# Redesigning a minibinder for a Roseburia nucleotidyltransferase domain-containing protein

The target is a nucleotidyltransferase domain-containing protein from Roseburia.

Target sequence: MPVSISNILREYVKGIKNIFGCDYEKTILYGSYARGDNRLDSDIDIMILVKCDDDMIHQYMRAVRDFTYDINEKYDSEIMPIVKNAEHFKIWIPNYPFYNNVAKEGIEINV

Starting binder: GVELSEEQRQAILRVQEILREALKRLIRESSDRREYLQAKMELVEIEEEYREYAYFYDGVEGFTPKELVERNIEFLEEHGLDASEYKKLANQ

Co-folded model of the target and the binder:
Amino acid sequence: MPVSISNILREYVKGIKNIFGCDYEKTILYGSYARGDNRLDSDIDIMILVKCDDDMIHQYMRAVRDFTYDINEKYDSEIMPIVKNAEHFKIWIPNYPFYNNVAKEGIEINV
Amino acid sequence: GVELSEEQRQAILRVQEILREALKRLIRESSDRREYLQAKMELVEIEEEYREYAYFYDGVEGFTPKELVERNIEFLEEHGLDASEYKKLANQ
Repeated sequence: MPVSISNILREYVKGIKNIFGCDYEKTILYGSYARGDNRLDSDIDIMILVKCDDDMIHQYMRAVRDFTYDINEKYDSEIMPIVKNAEHFKIWIPNYPFYNNVAKEGIEINV
Repeated sequence: GVELSEEQRQAILRVQEILREALKRLIRESSDRREYLQAKMELVEIEEEYREYAYFYDGVEGFTPKELVERNIEFLEEHGLDASEYKKLANQ
């Protein structure tokens, strides 16, 4: 049974919020799905912005990867997350082309 | 930021290239969906780390060479790949 990308992403972000707790800030869909030029088999590119530093991000990553795998198996999807410190992302939007593109083209996922 | 010697820069680039090629082989050859998805997620992470390193290398705050090498060693060992050459780099 087909499940819309929106429904998959809402379930995904709820689980991500549970993993990061008070360190969670927001999630941005970027790449081809955000631009609308995706194929059905395209990766679902996700940036997760968090309030903690890189050392703490590293500690969360086992849980993030395991949860992402579970969602991808459940829906036969290919969500590909990256986790970044929110302040670092914000500071570098004007100067780092990748962050600039995510900020301009990305769709914030609210749940 | 930390300024790197040319030798250290080349070592990081070599490790990154080997990891990218190993992940691409896993993606191409795996018959196990868990291994395939894990390899794809890790490839995205390593390419993002490489992109940040390449952009922020010239004195901008960010990754250090040691942290990148250590992460790459960890990946190689998790996938049963030989990390011995890269452990020598981590001790520089």

All structures and binding outcomes here are computed predictions, and none has been measured.

## E48G, F56I and E74R

On binder helix 2, E48 rests against target I82 and F98, and F56 against target H88, W92 and Y96. What do glycine and isoleucine do there, alongside E74R at a helix 3 site without steady contact?

The variant ranks lower, so the starting binder remains the best design so far. No reliable complex emerges, perhaps because both smaller residues give up packing.

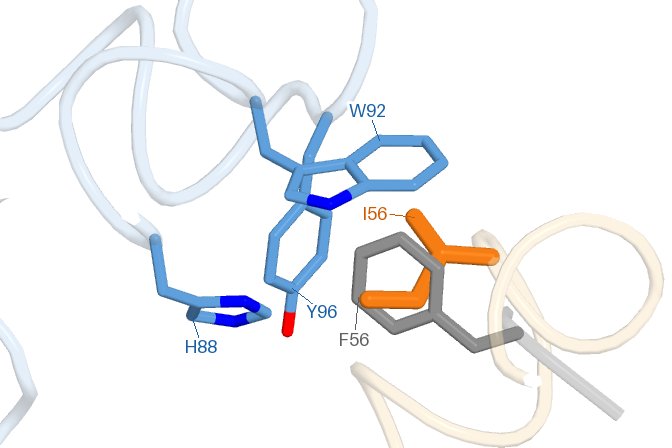
F56I beside target H88, W92 and Y96, with the old side chain gray, the new orange and target residues blue. Dashes in these pictures mark polar contacts in a single prediction; only those that persist from model to model count as bonds in the text.

## R34V and V60I

Binder R34, on helix 2, pairs with target D66 and leans on Y69, while loop residue V60 has no steady partner. Can valine and isoleucine stand in?

Computed binding goes down sharply. The binder's placement is uncertain, but losing the salt bridge is a plausible cause.

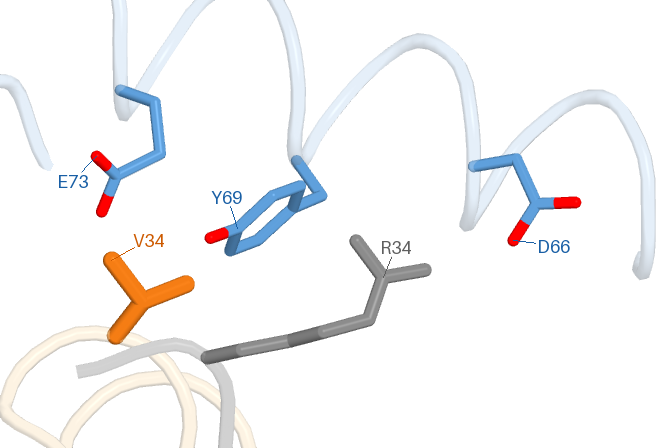
R34V overlaid on the earlier pose, near target D66, Y69 and E73.

## R34H, M41D and Y55I

Along helix 2, binder M41 nestles against target T68, M80 and P81, and Y55 meets target Y96 and the N95 backbone. What if both change, along with R34, the partner of target D66?

The prediction puts this variant far behind, with no dependable pose. Burying aspartate's charge in a largely nonpolar patch may contribute.

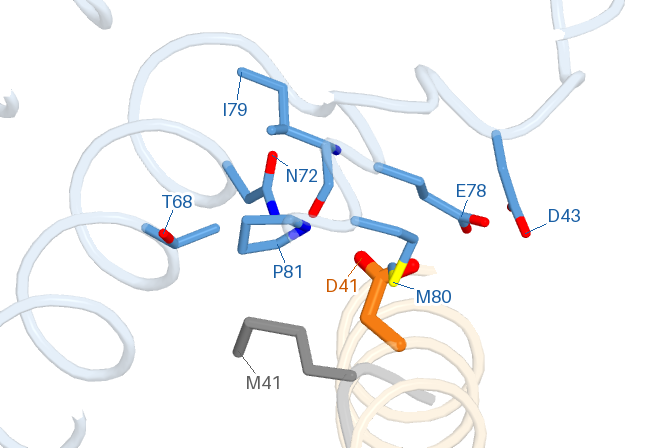
M41D overlaid on the earlier pose, near target T68, M80 and P81.

## L37P, E45G and F56Y

Binder L37 touches target Y69, E45 pairs with target R65, and F56 lies among the target's aromatic rings. How does helix 2 take these replacements?

They are expected to hurt badly. Contacts cannot be assigned, though proline and glycine probably destabilize the helix.

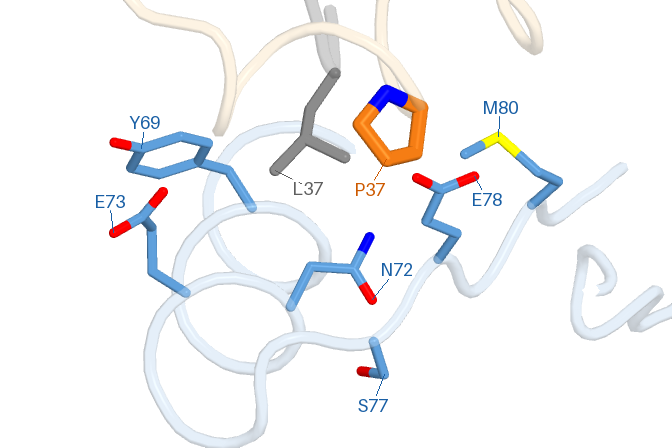
L37P overlaid on the earlier pose, near target Y69 and E78.

## M41V, E45R and E52I

Binder E52, also on helix 2, bonds with target K84 and Y99. What follows if it becomes isoleucine, while M41 shortens beside target M80 and E45 reverses charge beside target R65?

This variant ranks far lower and finds no convincing fit. Removing two acids that face positive target residues is a likely reason.

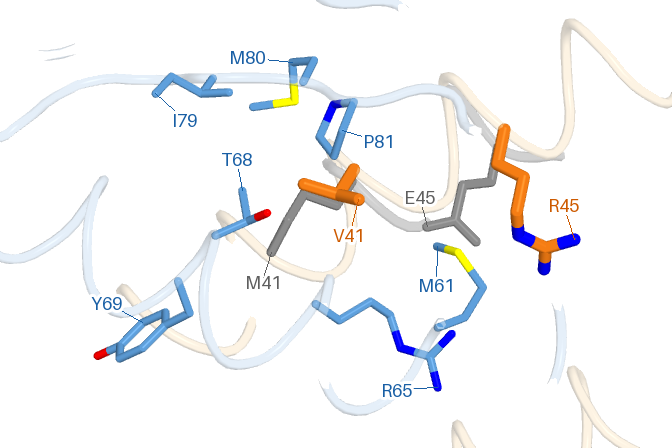
M41V and E45R near target R65, T68, M80 and P81.

## E21N and V60F

Neither E21 on binder helix 1 nor loop residue V60 steadily touches the target. Does replacing them matter?

Computed binding is about unchanged, and the starting design stays. Binder F60 reaches target P97 and E52 gains a backbone hydrogen bond with target Y96, but lost packing against target I82 and H88 may offset this.

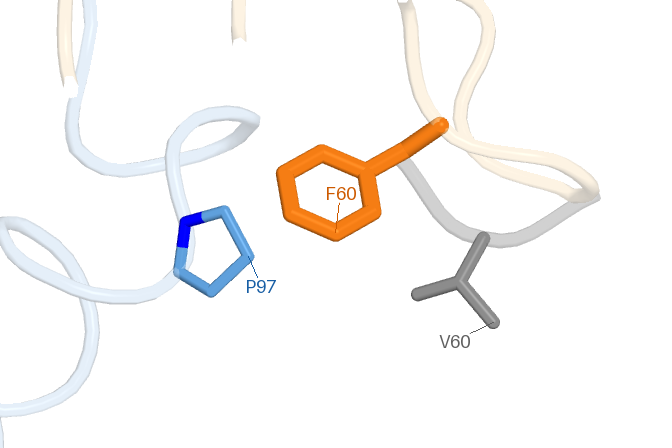
V60F near target P97, with the old binder overlaid on the new pose.

## K40W, V44L and E45D

On helix 2, binder K40 bridges target D43 and E78 and, like V44, touches target M80. What about enlarging both and shortening E45, the partner of target R65?

The variant comes out far behind in the prediction. Its pose is unresolved; tryptophan's inability to form lysine's salt bridges may be part of the cost.

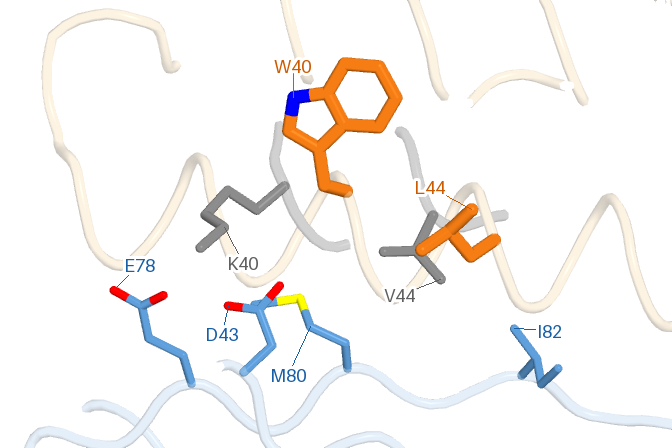
K40W and V44L overlaid on the earlier pose, near target D43, E78 and M80.

## K40Y and M41V

Can tyrosine and valine serve where binder K40 meets the target's acids and M41 covers target T68, M80 and P81?

The pair is expected to hurt. No trustworthy pose results, and lost charge or shorter reach could be responsible.

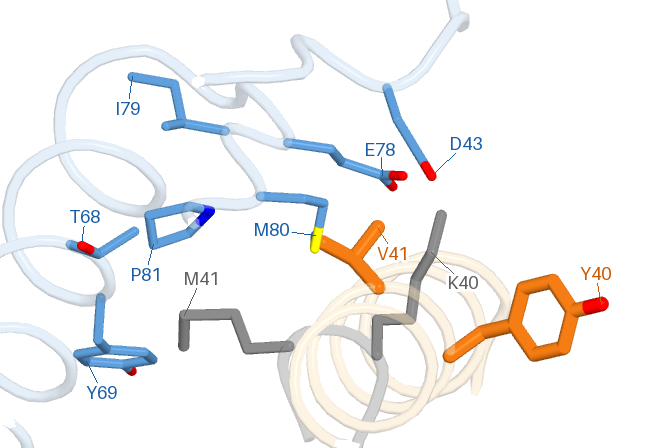
K40Y and M41V overlaid on the earlier pose, near target D43, E78, M80 and P81.

## E42R and A90F

Binder E42 on helix 2 and A90 on helix 4 have no steady target partners. What do arginine and phenylalanine bring?

Computed binding goes up greatly, making this the best design so far. Binder R42 lies against target R65 despite their like charges, R71 gains contact with target H58, and F90 makes no steady contact. The added packing may help, but neither replacement can be credited alone.

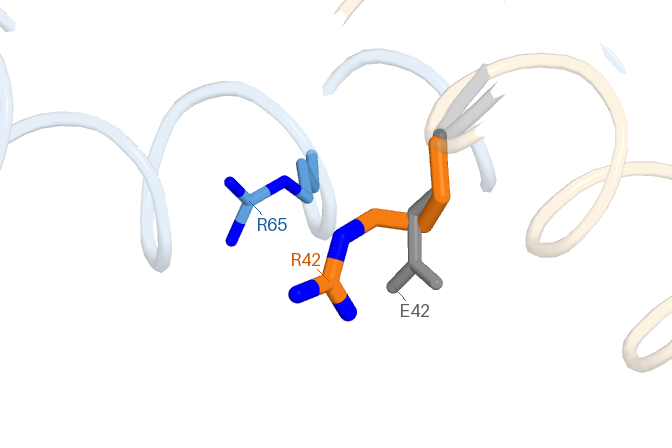
E42R beside target R65.

## Q10E, R42F and K66E

Binder R42 now touches target R65, whereas Q10 on helix 1 and K66 on helix 3 lack steady contacts. How do a phenylalanine at 42 and two glutamates fare?

They rank lower and are dropped. F42 does not hold the contact with target R65, which may explain some of the decline.

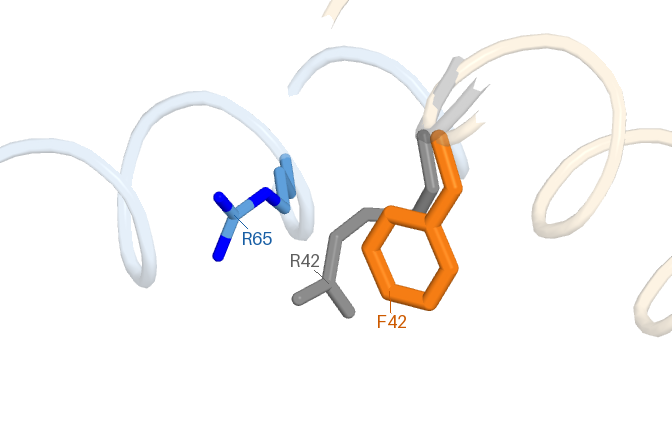
R42F beside target R65.

## R33H, E52L and Y55L

On helix 2, binder R33 bonds with target E73, D76 and the S77 backbone, E52 with target K84 and H88, and Y55 with the target's N95 backbone. Can histidine and two leucines substitute?

Computed binding falls steeply, leaving no reliable pose. Lost polar bonds are a likely cause, since leucine's side chain forms none.

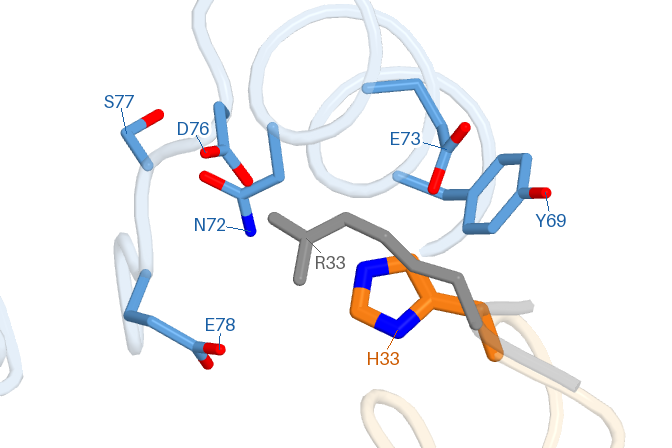
R33H near target E73, D76 and S77.

## L37E, K40Y and Y55H

Binder L37 touches target Y69, K40 pairs with target D43 and E78, and Y55 rests on target Y96 and P97. What happens when all three change?

The variant ranks far lower. Its placement is unclear, but adding an acid and removing a base probably suits this acidic region poorly.

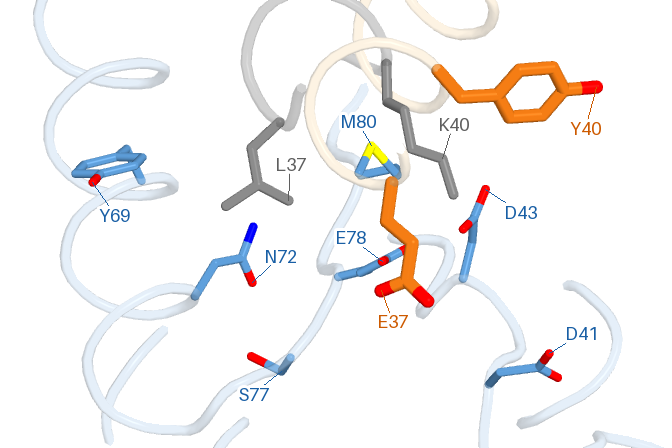
K40Y and L37E overlaid on the earlier pose, near target D43, Y69 and E78.

## R42W, R71Y and H79L

Binder R42 touches target R65; on helix 3, R71 touches target H58 and H79 has no steady partner. What comes of two aromatic rings and a leucine?

The variant comes out far ahead in the prediction and becomes the best design so far. W42 and Y71 keep the same partners, while binder E49 gains a salt bridge to target K84. The rings plausibly preserve packing while easing repulsion near target R65, though L79 may contribute too.

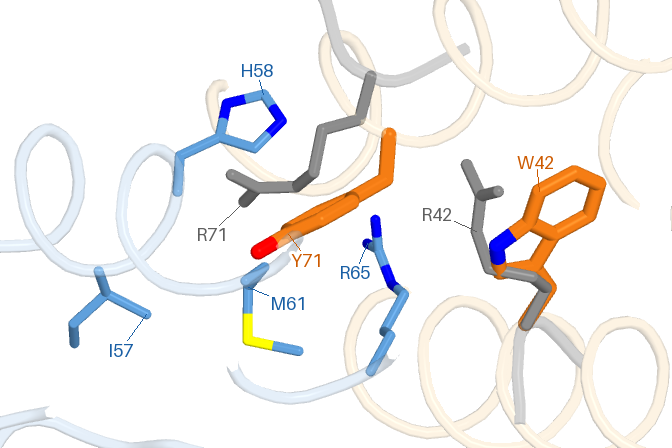
R71Y and R42W near target I57, H58, M61 and R65.

## M41R, R51Q and E52S

On helix 2, binder M41 sits by target M80, R51 against target Y96 and F98, and E52 bonds with target K84, H88 and Y99. Are arginine, glutamine and serine tolerated?

They are expected to hurt greatly. No clear complex forms in the model, possibly because arginine brings charge to a nonpolar patch and serine lacks glutamate's charge and reach.

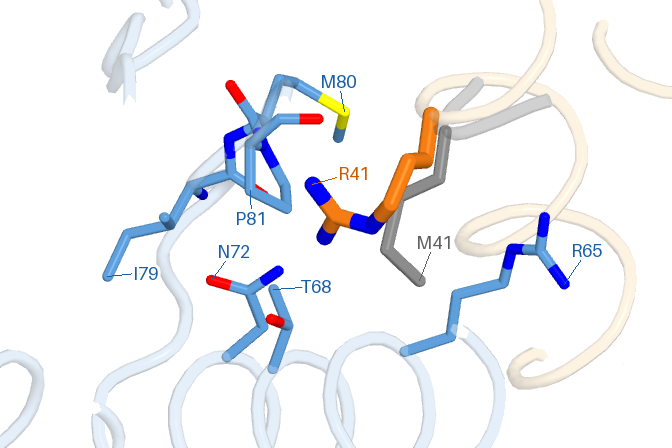
M41R overlaid on the earlier pose, near target T68, M80 and P81.

## Q38N, V60F and N72F

Binder Q38 on helix 2 grazes target R65, V60 now touches target W92, and N72 on helix 3 has no steady partner. What do asparagine and two phenylalanines change?

Computed binding drops a long way. N38 brushes target Y69, F60 moves to target H88, and the binder's E49 salt bridge disappears. The added bulk may shift the fit.

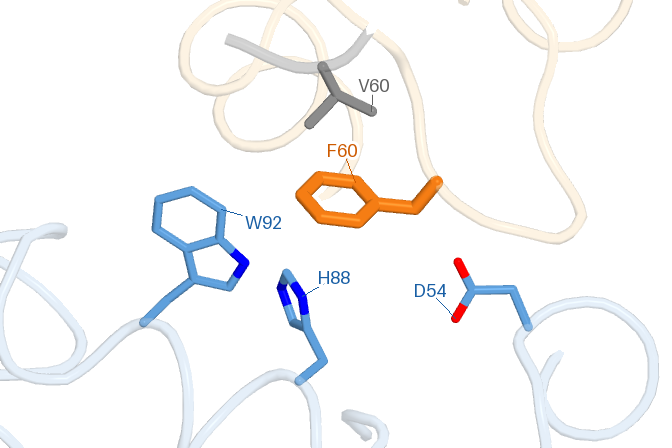
V60F near target D54, H88 and W92, with the old binder overlaid on the new pose.

## S31T, W42R and I73A

What if binder W42, against target R65, returns to arginine, while loop residue S31 and helix 3 residue I73, neither in steady contact, also change?

The result ranks far lower. R42 again sits beside the target's like charge, and contacts with target E78, I82 and K84 thin out. This fits a preference for tryptophan, although I73A could also loosen the binder's fold.

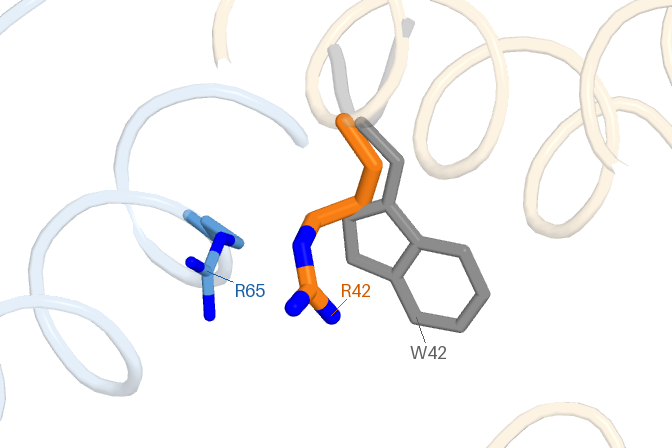
W42R beside target R65.

## A11E and K66E

Binder K66 now pairs with target D55, while A11 on helix 1 makes no steady contact. How does glutamate do at both?

The prediction leaves it far behind. Neither glutamate holds a target contact, so the broken salt bridge is a likely factor, though K66E is never tested alone.

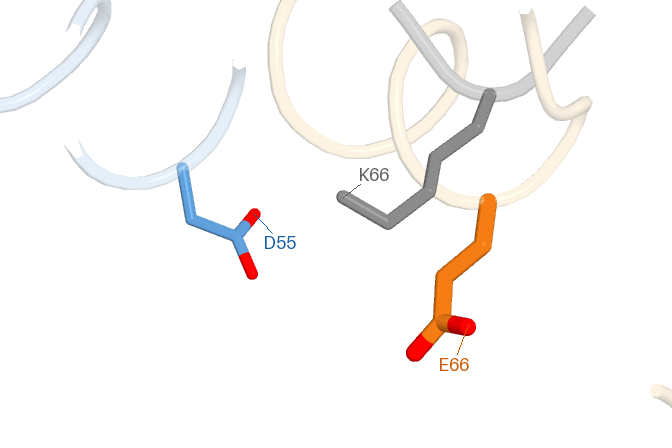
K66E beside target D55.

## R20I, V60Y and E74D

Binder V60 touches target W92, E74 now bonds with target H58 and R65, and R20 on helix 1 has no steady partner. Where do these replacements lead?

Computed binding goes down. Y60 still meets target W92 and D74 still bonds with target H58, but the salt bridge to R65 is gone, probably because aspartate is shorter.

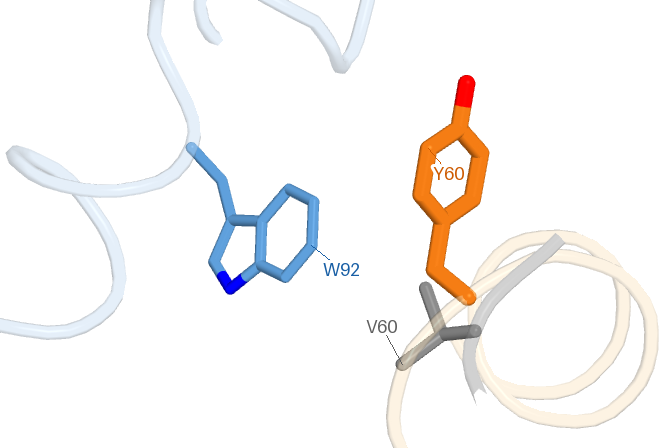
V60Y beside target W92.

## Q16M, Y71K and N72F

Binder Y71 lies against target H58, while Q16 on helix 1 and N72 lack steady contacts. Can lysine take over at 71 as the other two turn nonpolar?

This variant ranks much lower. K71 hydrogen-bonds to target H58, but binder K66 and E67 lose their contacts with target D55 and D54. The tyrosine ring may help position helix 3.

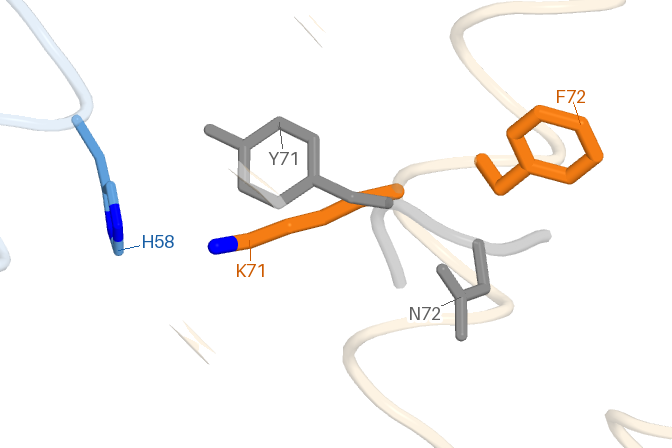
Y71K and N72F near target H58, with the old binder overlaid on the new pose.

## What this target wants from a binder

The best design overall carries E42W, R71Y, H79L and A90F, and its predicted binding is far above the starting binder's.

Final sequence: GVELSEEQRQAILRVQEILREALKRLIRESSDRREYLQAKMWLVEIEEEYREYAYFYDGVEGFTPKELVEYNIEFLEELGLDASEYKKLFNQ

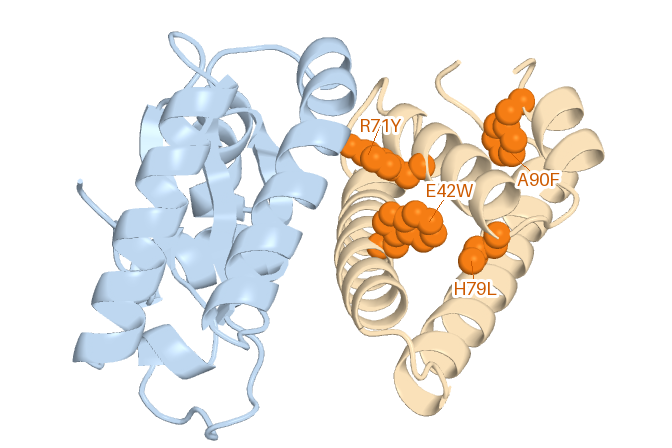
The final complex, with the target pale blue, the binder pale orange and changed side chains as orange spheres.

The predictions favor a helix 2 that matches the target's charges: basic R33, R34 and K40 facing target D76, D66, D43 and E78, and acidic E45, E48, E49 and E52 facing target R65 and K84. They also favor nonpolar L37, M41 and V44 over target Y69, M80 and P81, and aromatic Y55 and F56 around target W92 and Y96.

Alongside this core, the preferred design sets rings at binder 42 and 71 against target R65 and H58, lysine at 66 by target D55, and glutamate at 74 by target R65.

The predictions argue against proline or glycine in helix 2, charge at binder 37 or 41, and breaking salt bridges, while larger residues at 60 show no benefit. Because the replacements come in groups, each single-position preference remains an inference.